Mutational analysis of a minibinder against a DUF4440 domain-containing protein

The surface covered by the binder is built largely from β-strands and their adjoining loops, with a helix at one side. It mixes exposed hydrophobic side chains with histidines and charged residues, and belongs to a DUF4440 domain-containing protein from Pseudomonadota. All structures and outcomes described here are computed, and none has been measured in an experiment.

Target sequence: MKDEDITAYIRELSQRKFRWKTGRNVDLVEDLFDDAMEFIHITGHESSKAEWIAEMRSGRFIYERITPKCEPTVKQVGNTAILDGRALFDVNMRGVRATFDIGYTEVYELKDGKWKLVSLKTHPY

Starting sequence of the 67-residue binder: QSPKEKAVEELAKKMKGDPSLSSQAKGVLMKLPSDSLKKVYELVKDEDAVSPQDVLKAVAREIDRYL

Structure prediction before any mutation:
Amino acid sequence: MKDEDITAYIRELSQRKFRWKTGRNVDLVEDLFDDAMEFIHITGHESSKAEWIAEMRSGRFIYERITPKCEPTVKQVGNTAILDGRALFDVNMRGVRATFDIGYTEVYELKDGKWKLVSLKTHPY
Amino acid sequence: QSPKEKAVEELAKKMKGDPSLSSQAKGVLMKLPSDSLKKVYELVKDEDAVSPQDVLKAVAREIDRYL
């Protein structure tokens, strides 16, 4: 893929990830995650891929709606792409509904012809 | 003002850090069941100041969830 095609693809992939999360298509999210993926939450807590997928699959954490606030930026170098964005996350945490207005950083790596999410972080902006 | 609102206001006064995240943490506290709010309050009541991240971490612990 050309560099501009890759950045457009990564933006679209990130948007698909949001749709999968809100649609509770957890198997599709799991397939996107690299097996060594870690999610660093706004609290500083780290969840492994297995832990985070279990949270979503069980329904203990539900993405009810994700509203992007800007077009995310993408920086691509070789087989690595780093996406930064901001969104409103309407979530349900064991019955506690909350809205978080936070930034997110997604790191993707091309592995065996597929772009995999290898790192996810949420943070204030 | 309800007892819940008073407890949330007291916790909000202790929060020091990013103003936007502090406001969001306050919103989460208002949505907790009263038993969970009481436990969060007990975890932080003796601190002079806490970050909004610390409040959200305490919330996550009490509802068995991390954000």
């Amino acid at each position: 893929m050309k560099d501009e095609d890759i950045t457009a693809y990564i933006r679209e992939l990130s948007q698909r990830k949001f749709r999968w999360k809100t649609g509770r298509n957890v198997d599709l999210v799991e397939d996107l995650f690299d097996d060594a993926m870690e999610f660093i939450h706004i609290t500083g807590h780290e969840s492994s891929k297995a832990e985070w997928i279990a949270e979503m699959r069980s329904g203990r954490f539900i993405y009810e709606r994700i509203t992007p606030k800007c077009e995310p930026t993408v920086k691509q170098v070789g087989n690595t792409a780093i996406l930064d964005g901001r969104a409103l996350f309407d979530v349900n945490m064991r019955g506690v509904r909350a809205t978080f207005d936070i930034g997110y950083t997604e790191v993707y790596e091309l592995k065996d012809g597929k772009w995999k999410l290898v790192s996810l972080k949420t943070h204030p902006y | 003002q309800s007892p819940k609102e008073k407890a949330v206001e007291e916790l909000a006064k202790k929060m020091k850090g990013d103003p936007s995240l502090s406001s969001q943490a306050k919103g989460v506290l208002m949505k907790l069941p009263s038993d969970s709010l009481k436990k969060v309050y007990e975890l932080v009541k003796d601190e002079d100041a806490v970050s909004p991240q610390d409040v959200l971490k305490a919330v996550a612990r009490e509802i068995d969830r991390y954000l």

In the starting model, the binder's second helix lays L21 against target I42 and V28 against F100, while Q24 hydrogen-bonds to the backbone of target D101. Binder L32, in the following loop, rests on V96. From the fourth helix, L56 meets target F100, K57 meets T43, and I63 meets M93 and V96. In the C-terminal tail, D64 forms a salt bridge with target R94, Y66 lies against H45 and L67 against F100. Mutations are always in the binder, and each variant is compared with the template, the best design up to that point.

1. Q53→M and D64→G together make predicted binding much stronger. In the fourth helix, Q53 only grazes target I42, T43 and P124, whereas methionine settles against I42 and T43. Glycine gives up the salt bridge to R94, yet the tail engages more widely, with Y66 reaching target S47 and L67 reaching T43 and M93. Binder L21, L56 and I63 lose their contacts with I42, F100 and V96, respectively. Better hydrophobic packing and a more pliable tail are both plausible causes. The pair is carried into the new template.

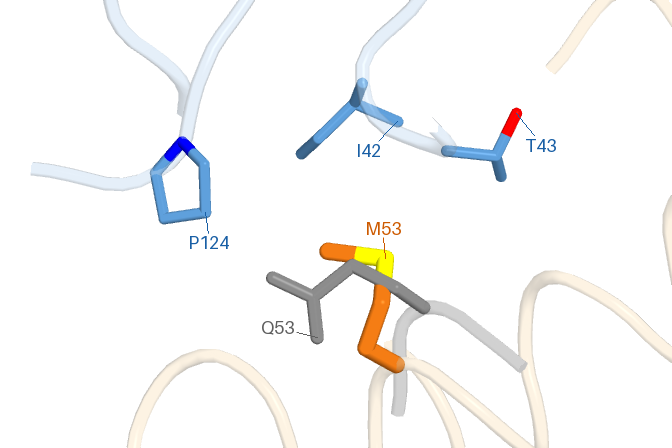
Q53→M beside target I42, T43 and P124, with the old side chain in gray, the new one in orange and target residues in blue. Dashes in these pictures mark polar contacts in a single prediction; the text follows the consensus of the predictions, so the two can differ.

2. With Y66→E, the modelled interface deteriorates. The tyrosine in the tail lies across target H41, H45, S47, W52 and E55, but glutamate merely brushes H41, and binder L67 stops packing against T43. In this template, the smaller, charged side chain apparently cannot replace the ring's broad contact. Tyrosine stays.

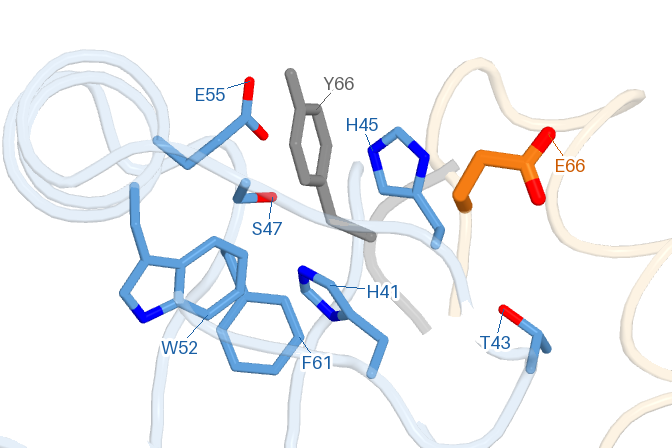
Y66→E with target H41, H45, S47, W52 and E55.

3. L67→N weakens predicted binding sharply. The terminal leucine packs against target T43, M93 and F100 and makes a backbone hydrogen bond to T43, whereas the variant cannot be placed with confidence. Asparagine is similar in size but polar, which suggests that this site needs a hydrophobic side chain.

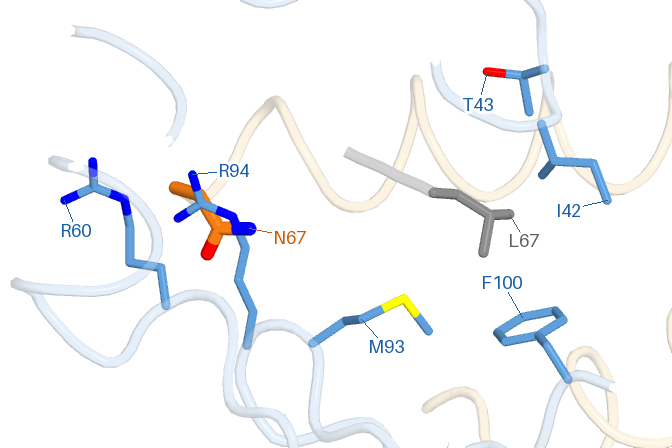
L67→N, laid onto the template's pose, near target I42, T43, M93 and F100.

4. Combining K31→R with Y66→K causes a large deterioration of the modelled interface. In the second helix, arginine rests against target R97, which K31 hardly reaches. Lysine at 66, however, makes no lasting contact, even though acidic E55 borders the tyrosine's site, and binder L67 stops packing on T43. The vacated site is a likely cause, although the two mutations cannot be separated.

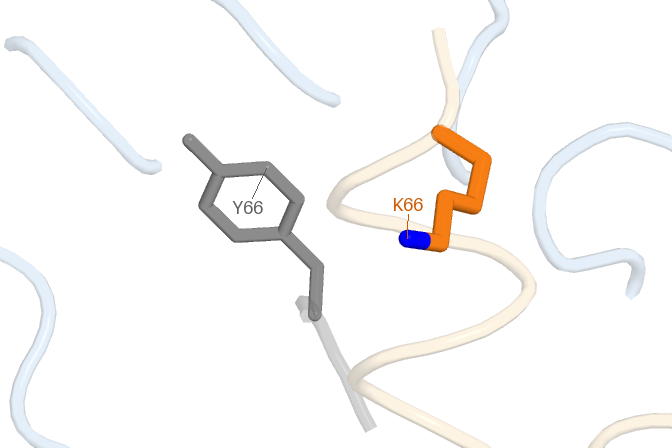
Y66→K, with the old binder laid onto the new pose and no target residue near enough to be drawn.

5. Predicted binding is far weaker after R65→N. The tail arginine leans on target H45, and with asparagine no reliable binding mode emerges. A short polar side chain may offer too little nonpolar surface to hold this part of the tail against the target.

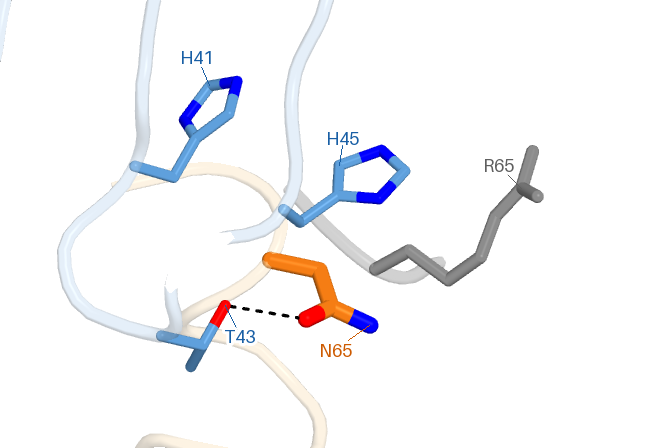
R65→N near target H41, T43 and H45.

6. When A60→L is introduced, the modelled interface deteriorates severely. This alanine in the fourth helix makes only glancing contact with target T43, and the leucine variant has no dependable pose. There may simply be no room for a larger side chain where the helix passes the target's loop.

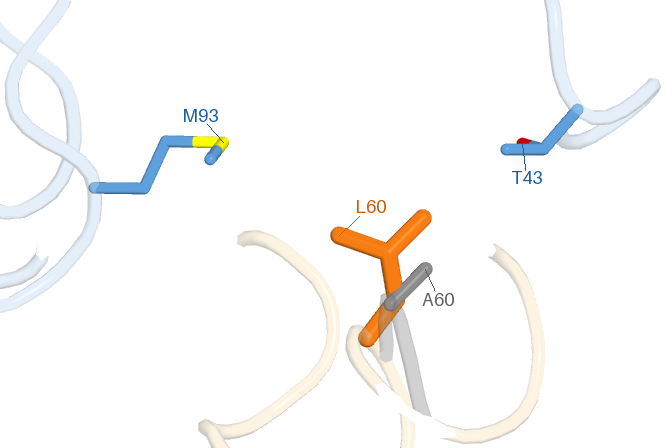
A60→L beside target T43 and M93.

7. R65→V makes predicted binding stronger. Where arginine lies against target H45, valine packs against M93 and R94. Around it, binder G64 gains a backbone hydrogen bond to R94, I63 recovers V96 and Y66 reaches E51, although L67 no longer packs on T43. A compact hydrophobic group seems well suited to the methionine and the aliphatic stem of R94. V65 joins the template.

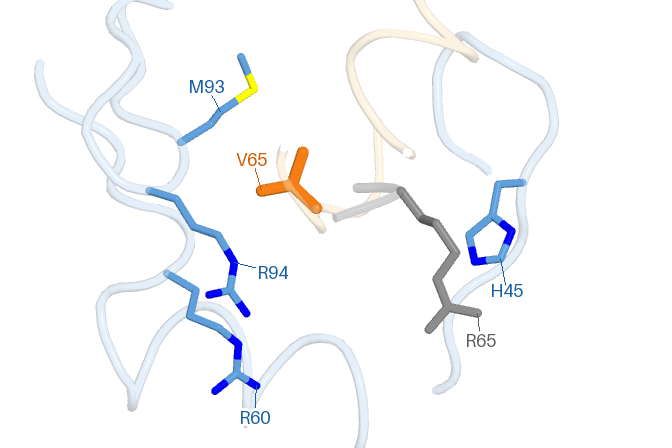
R65→V with target H45, R60, M93 and R94.

8. On making V65→W, the modelled interface deteriorates greatly. Tryptophan keeps target M93 but loses R94. Binder I63 parts from M93 and Y66 from E51 and W52, and a new backbone hydrogen bond from L67 to H41 does not compensate. The bulky ring probably displaces its neighbours in the tail.

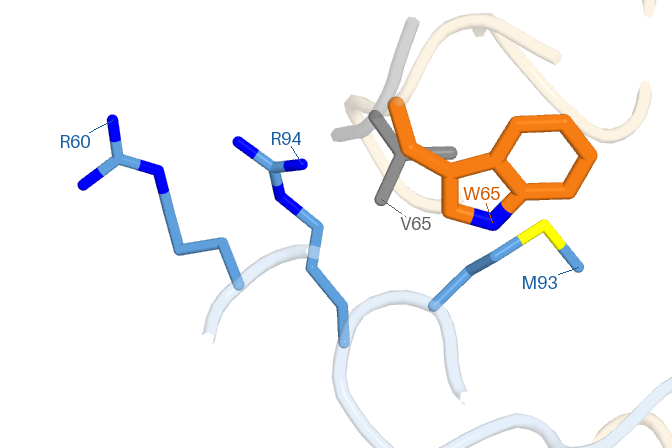
V65→W with target R60, M93 and R94.

9. The pair V65→L and Y66→T leaves predicted binding much weaker. In the template, these residues span target M93 and R94 on one hand and H41, H45, E51, W52 and E55 on the other, while the variant's placement is uncertain. Threonine may be too short to bridge the tyrosine's site, leucine may fit less well than valine, or both.

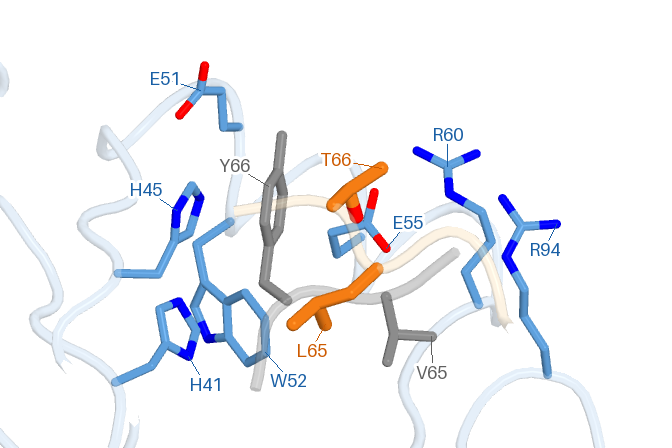
V65→L and Y66→T, laid onto the template's pose, near target H41, H45, E51, W52, E55 and R94.

10. I63→W with L67→R brings a steep deterioration of the modelled interface. Binder I63 normally packs on target M93 and V96, and L67 on I42, M93 and F100, but the variant yields no trustworthy complex. Added bulk at one position and charge at the other could each disturb this hydrophobic patch.

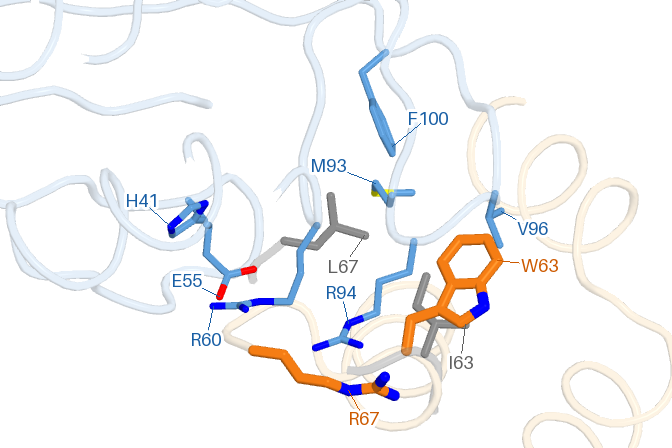
I63→W and L67→R, laid onto the template's pose, near target M93, R94, V96 and F100.

11. Y66→W makes predicted binding far weaker. Tryptophan still contacts target H41 and H45, but loses E51, W52 and E55 on the helix. Aromatic character alone is evidently insufficient, and the side chain probably has to fit so that it reaches both strands and helix.

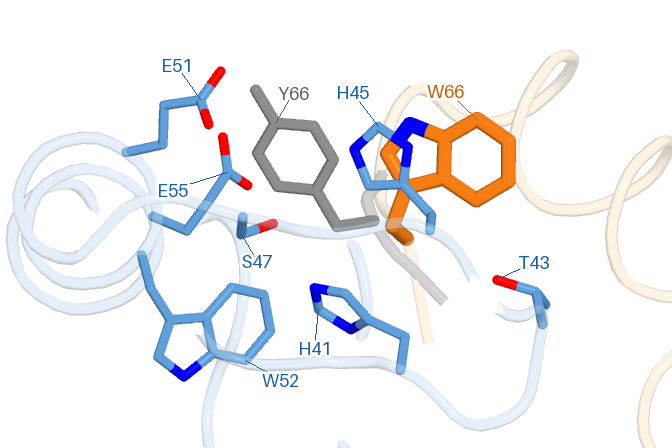
Y66→W with target H41, H45, E51, W52 and E55.

12. With K31→L and Y66→H, the modelled interface deteriorates markedly. K31 has only a marginal hold on target V96 and R97, while Y66 spans the histidines and the helix, and the variant has no well-defined pose. The smaller ring may fail to span that site, though a contribution from L31 cannot be excluded.

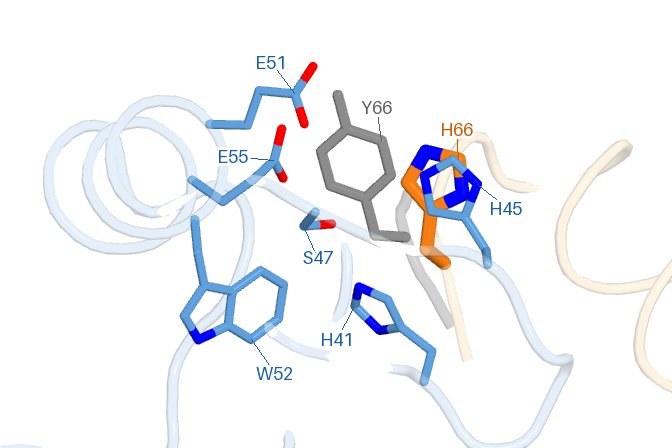
Y66→H with target H41, H45, S47, E51, W52 and E55.

13. Predicted binding weakens greatly under Q24→A and L67→E. Alanine cannot make the glutamine's side-chain hydrogen bond to the backbone of target D101, and glutamate puts a charge where leucine meets I42, M93 and F100. No convincing placement is found, and either change could be responsible.

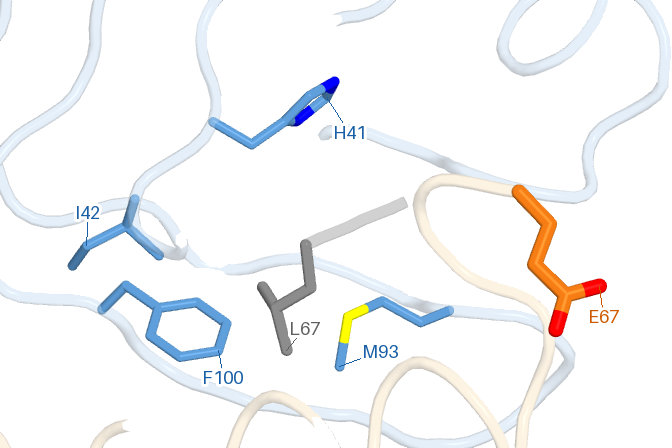
L67→E, laid onto the template's pose, near target H41, I42, M93 and F100.

14. L67→H produces a large deterioration of the modelled interface. Histidine abandons target I42, M93 and F100, loses the backbone hydrogen bond to T43 and only skims H45. Binder Y66 also lets go of E51 and E55. As with asparagine, a polar residue appears unable to anchor the end of the chain, and here the loss spreads to its neighbour.

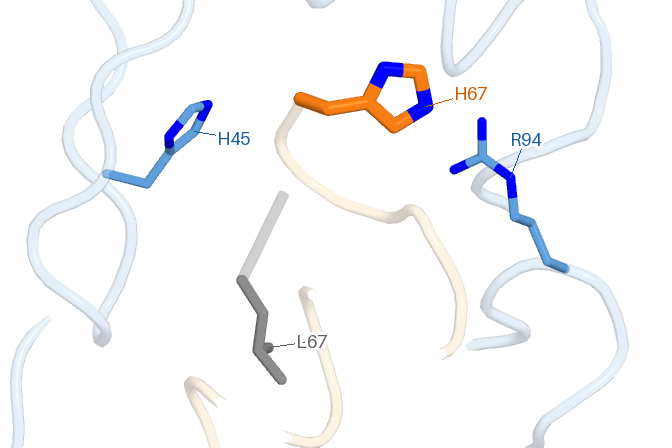
L67→H, with the old binder laid onto the new pose, near target H45 and R94.

15. L32→F together with Y66→L gives much weaker predicted binding. The template's L32 rests on target V96 and its Y66 bridges strands and helix, but the variant is not docked reliably. Phenylalanine may crowd V96, and leucine has no polar group for the histidines and glutamates around position 66. Their separate effects are unknown.

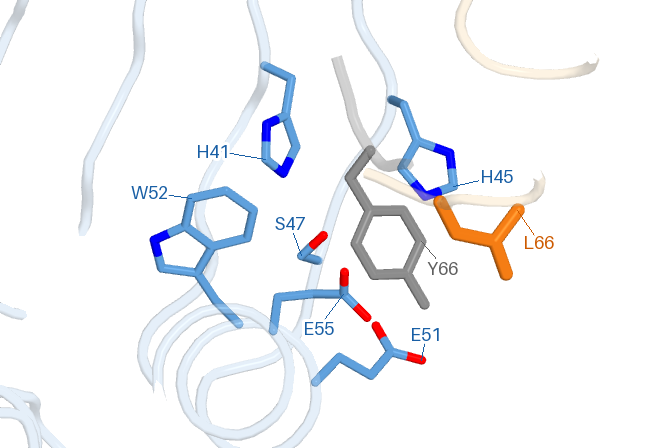
Y66→L, laid onto the template's pose, near target H41, H45, S47, E51, W52 and E55.

16. After L56→K, the modelled interface deteriorates drastically. This leucine in the fourth helix is only lightly in touch with target T43 and F100, yet the lysine variant lacks a credible pose. So little contact does not explain the loss. A charge may be unwelcome beside F100, or the leucine may support the binder's own fold.

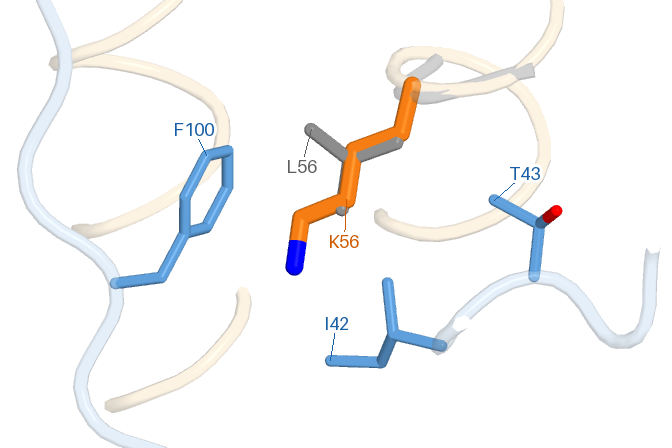
L56→K, laid onto the template's pose, near target I42, T43 and F100.

17. V65→M weakens predicted binding. Methionine retains target M93 and R94 and extends to W52, E55 and F61, but binder Y66 loses E51, W52 and E55. The longer side chain seems to compete with its neighbour for the same surface, so its wider reach brings no net gain. Valine is retained.

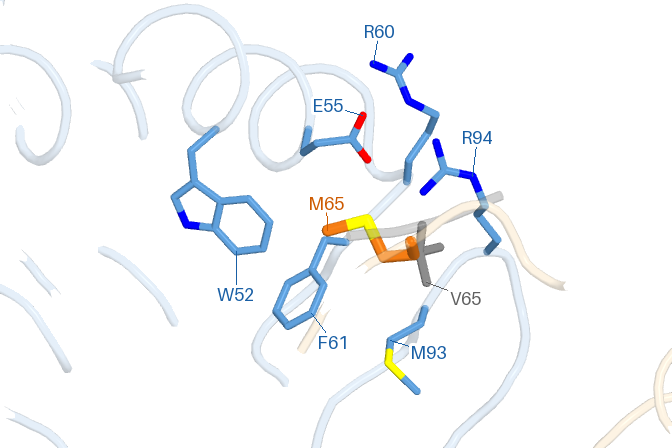
V65→M with target W52, E55, F61, M93 and R94.

18. With K31→N and Y66→E, the modelled interface improves. Asparagine turns a marginal contact into a hydrogen bond to the backbone of target R97, and binder Q24 packs on F100. Glutamate hydrogen-bonds to H45 and S47, packs against W52 and E55, and makes a backbone hydrogen bond to E55. These gains appear to outweigh its closeness to the like charges of E51 and E55. The contrast with variant 2 may reflect V65, N31 or both, so neither new mutation can be credited alone. Both enter the template.

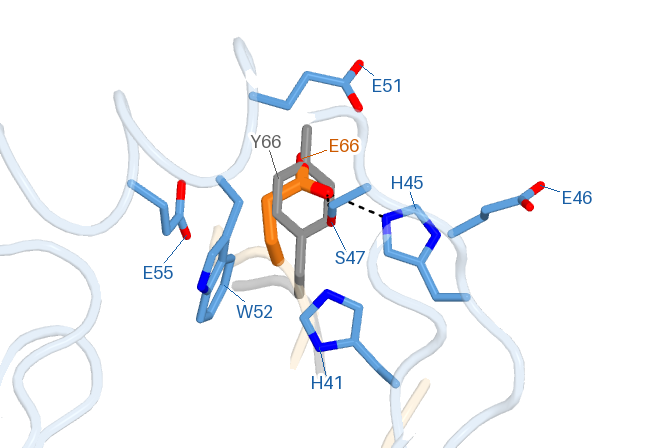
Y66→E with target H41, H45, S47, E51, W52 and E55.

19. N31→Q combined with E66→Y makes predicted binding weaker. Glutamine packs against target R97 but loses the hydrogen bond to its backbone. Tyrosine again covers H41, H45, E51, W52 and E55, without the glutamate's hydrogen bonds, and binder L67 gains contact with I42. Well-placed polar bonds seem to be worth more here than extra packing, although the loss cannot be assigned to one position. The template is unchanged.

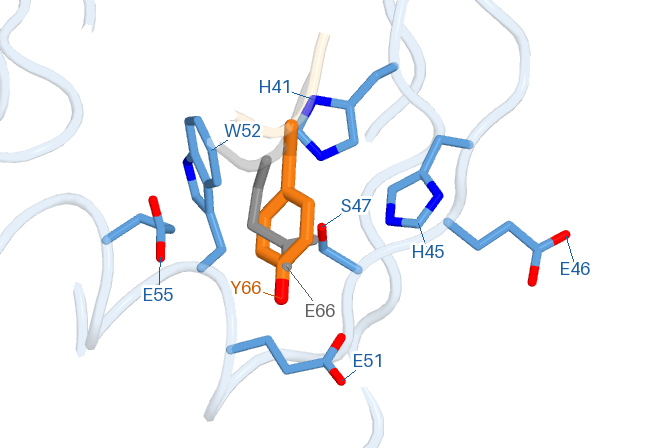
E66→Y with target H41, H45, S47, E51, W52 and E55.

The best design overall is variant 18, which carries K31→N, Q53→M, D64→G, R65→V and Y66→E. Its modelled interface is confident, and its predicted binding is much stronger than that of the starting design.

Final sequence: QSPKEKAVEELAKKMKGDPSLSSQAKGVLMNLPSDSLKKVYELVKDEDAVSPMDVLKAVAREIGVEL

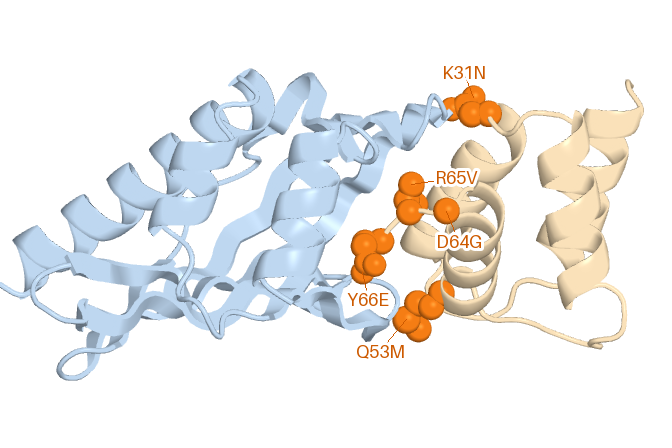
The final complex, with the target in pale blue, the binder in pale orange and the side chains that differ from the start as orange spheres.

On this target, the predictions favor hydrophobic cover of I42, M93, V96 and F100, supplied by binder L21, V28, L32, L56, I63, V65 and L67. Position 67 does best as leucine, and position 65 as a compact valine against target M93 and R94. Glycine at 64 accompanies backbone hydrogen bonds to R94 in place of the original salt bridge. Its partner mutation, M53, is not among the final contacts, so that residue's contribution remains uncertain.

Around this patch, the models favor hydrogen bonds to the target backbone, from binder Q24 to D101, N31 to R97 and L67 to T43. Position 66 appears to need a side chain that reaches both the strand bearing H45 and the helix bearing W52. Tyrosine does this, and so does glutamate in the presence of V65 and N31. The predictions argue against polar or charged residues at 67, lysine at 56, leucine in place of the small A60, long, bulky or polar replacements for V65, and tryptophan at 66, as well as any new contact gained by pushing a neighbouring residue off the target.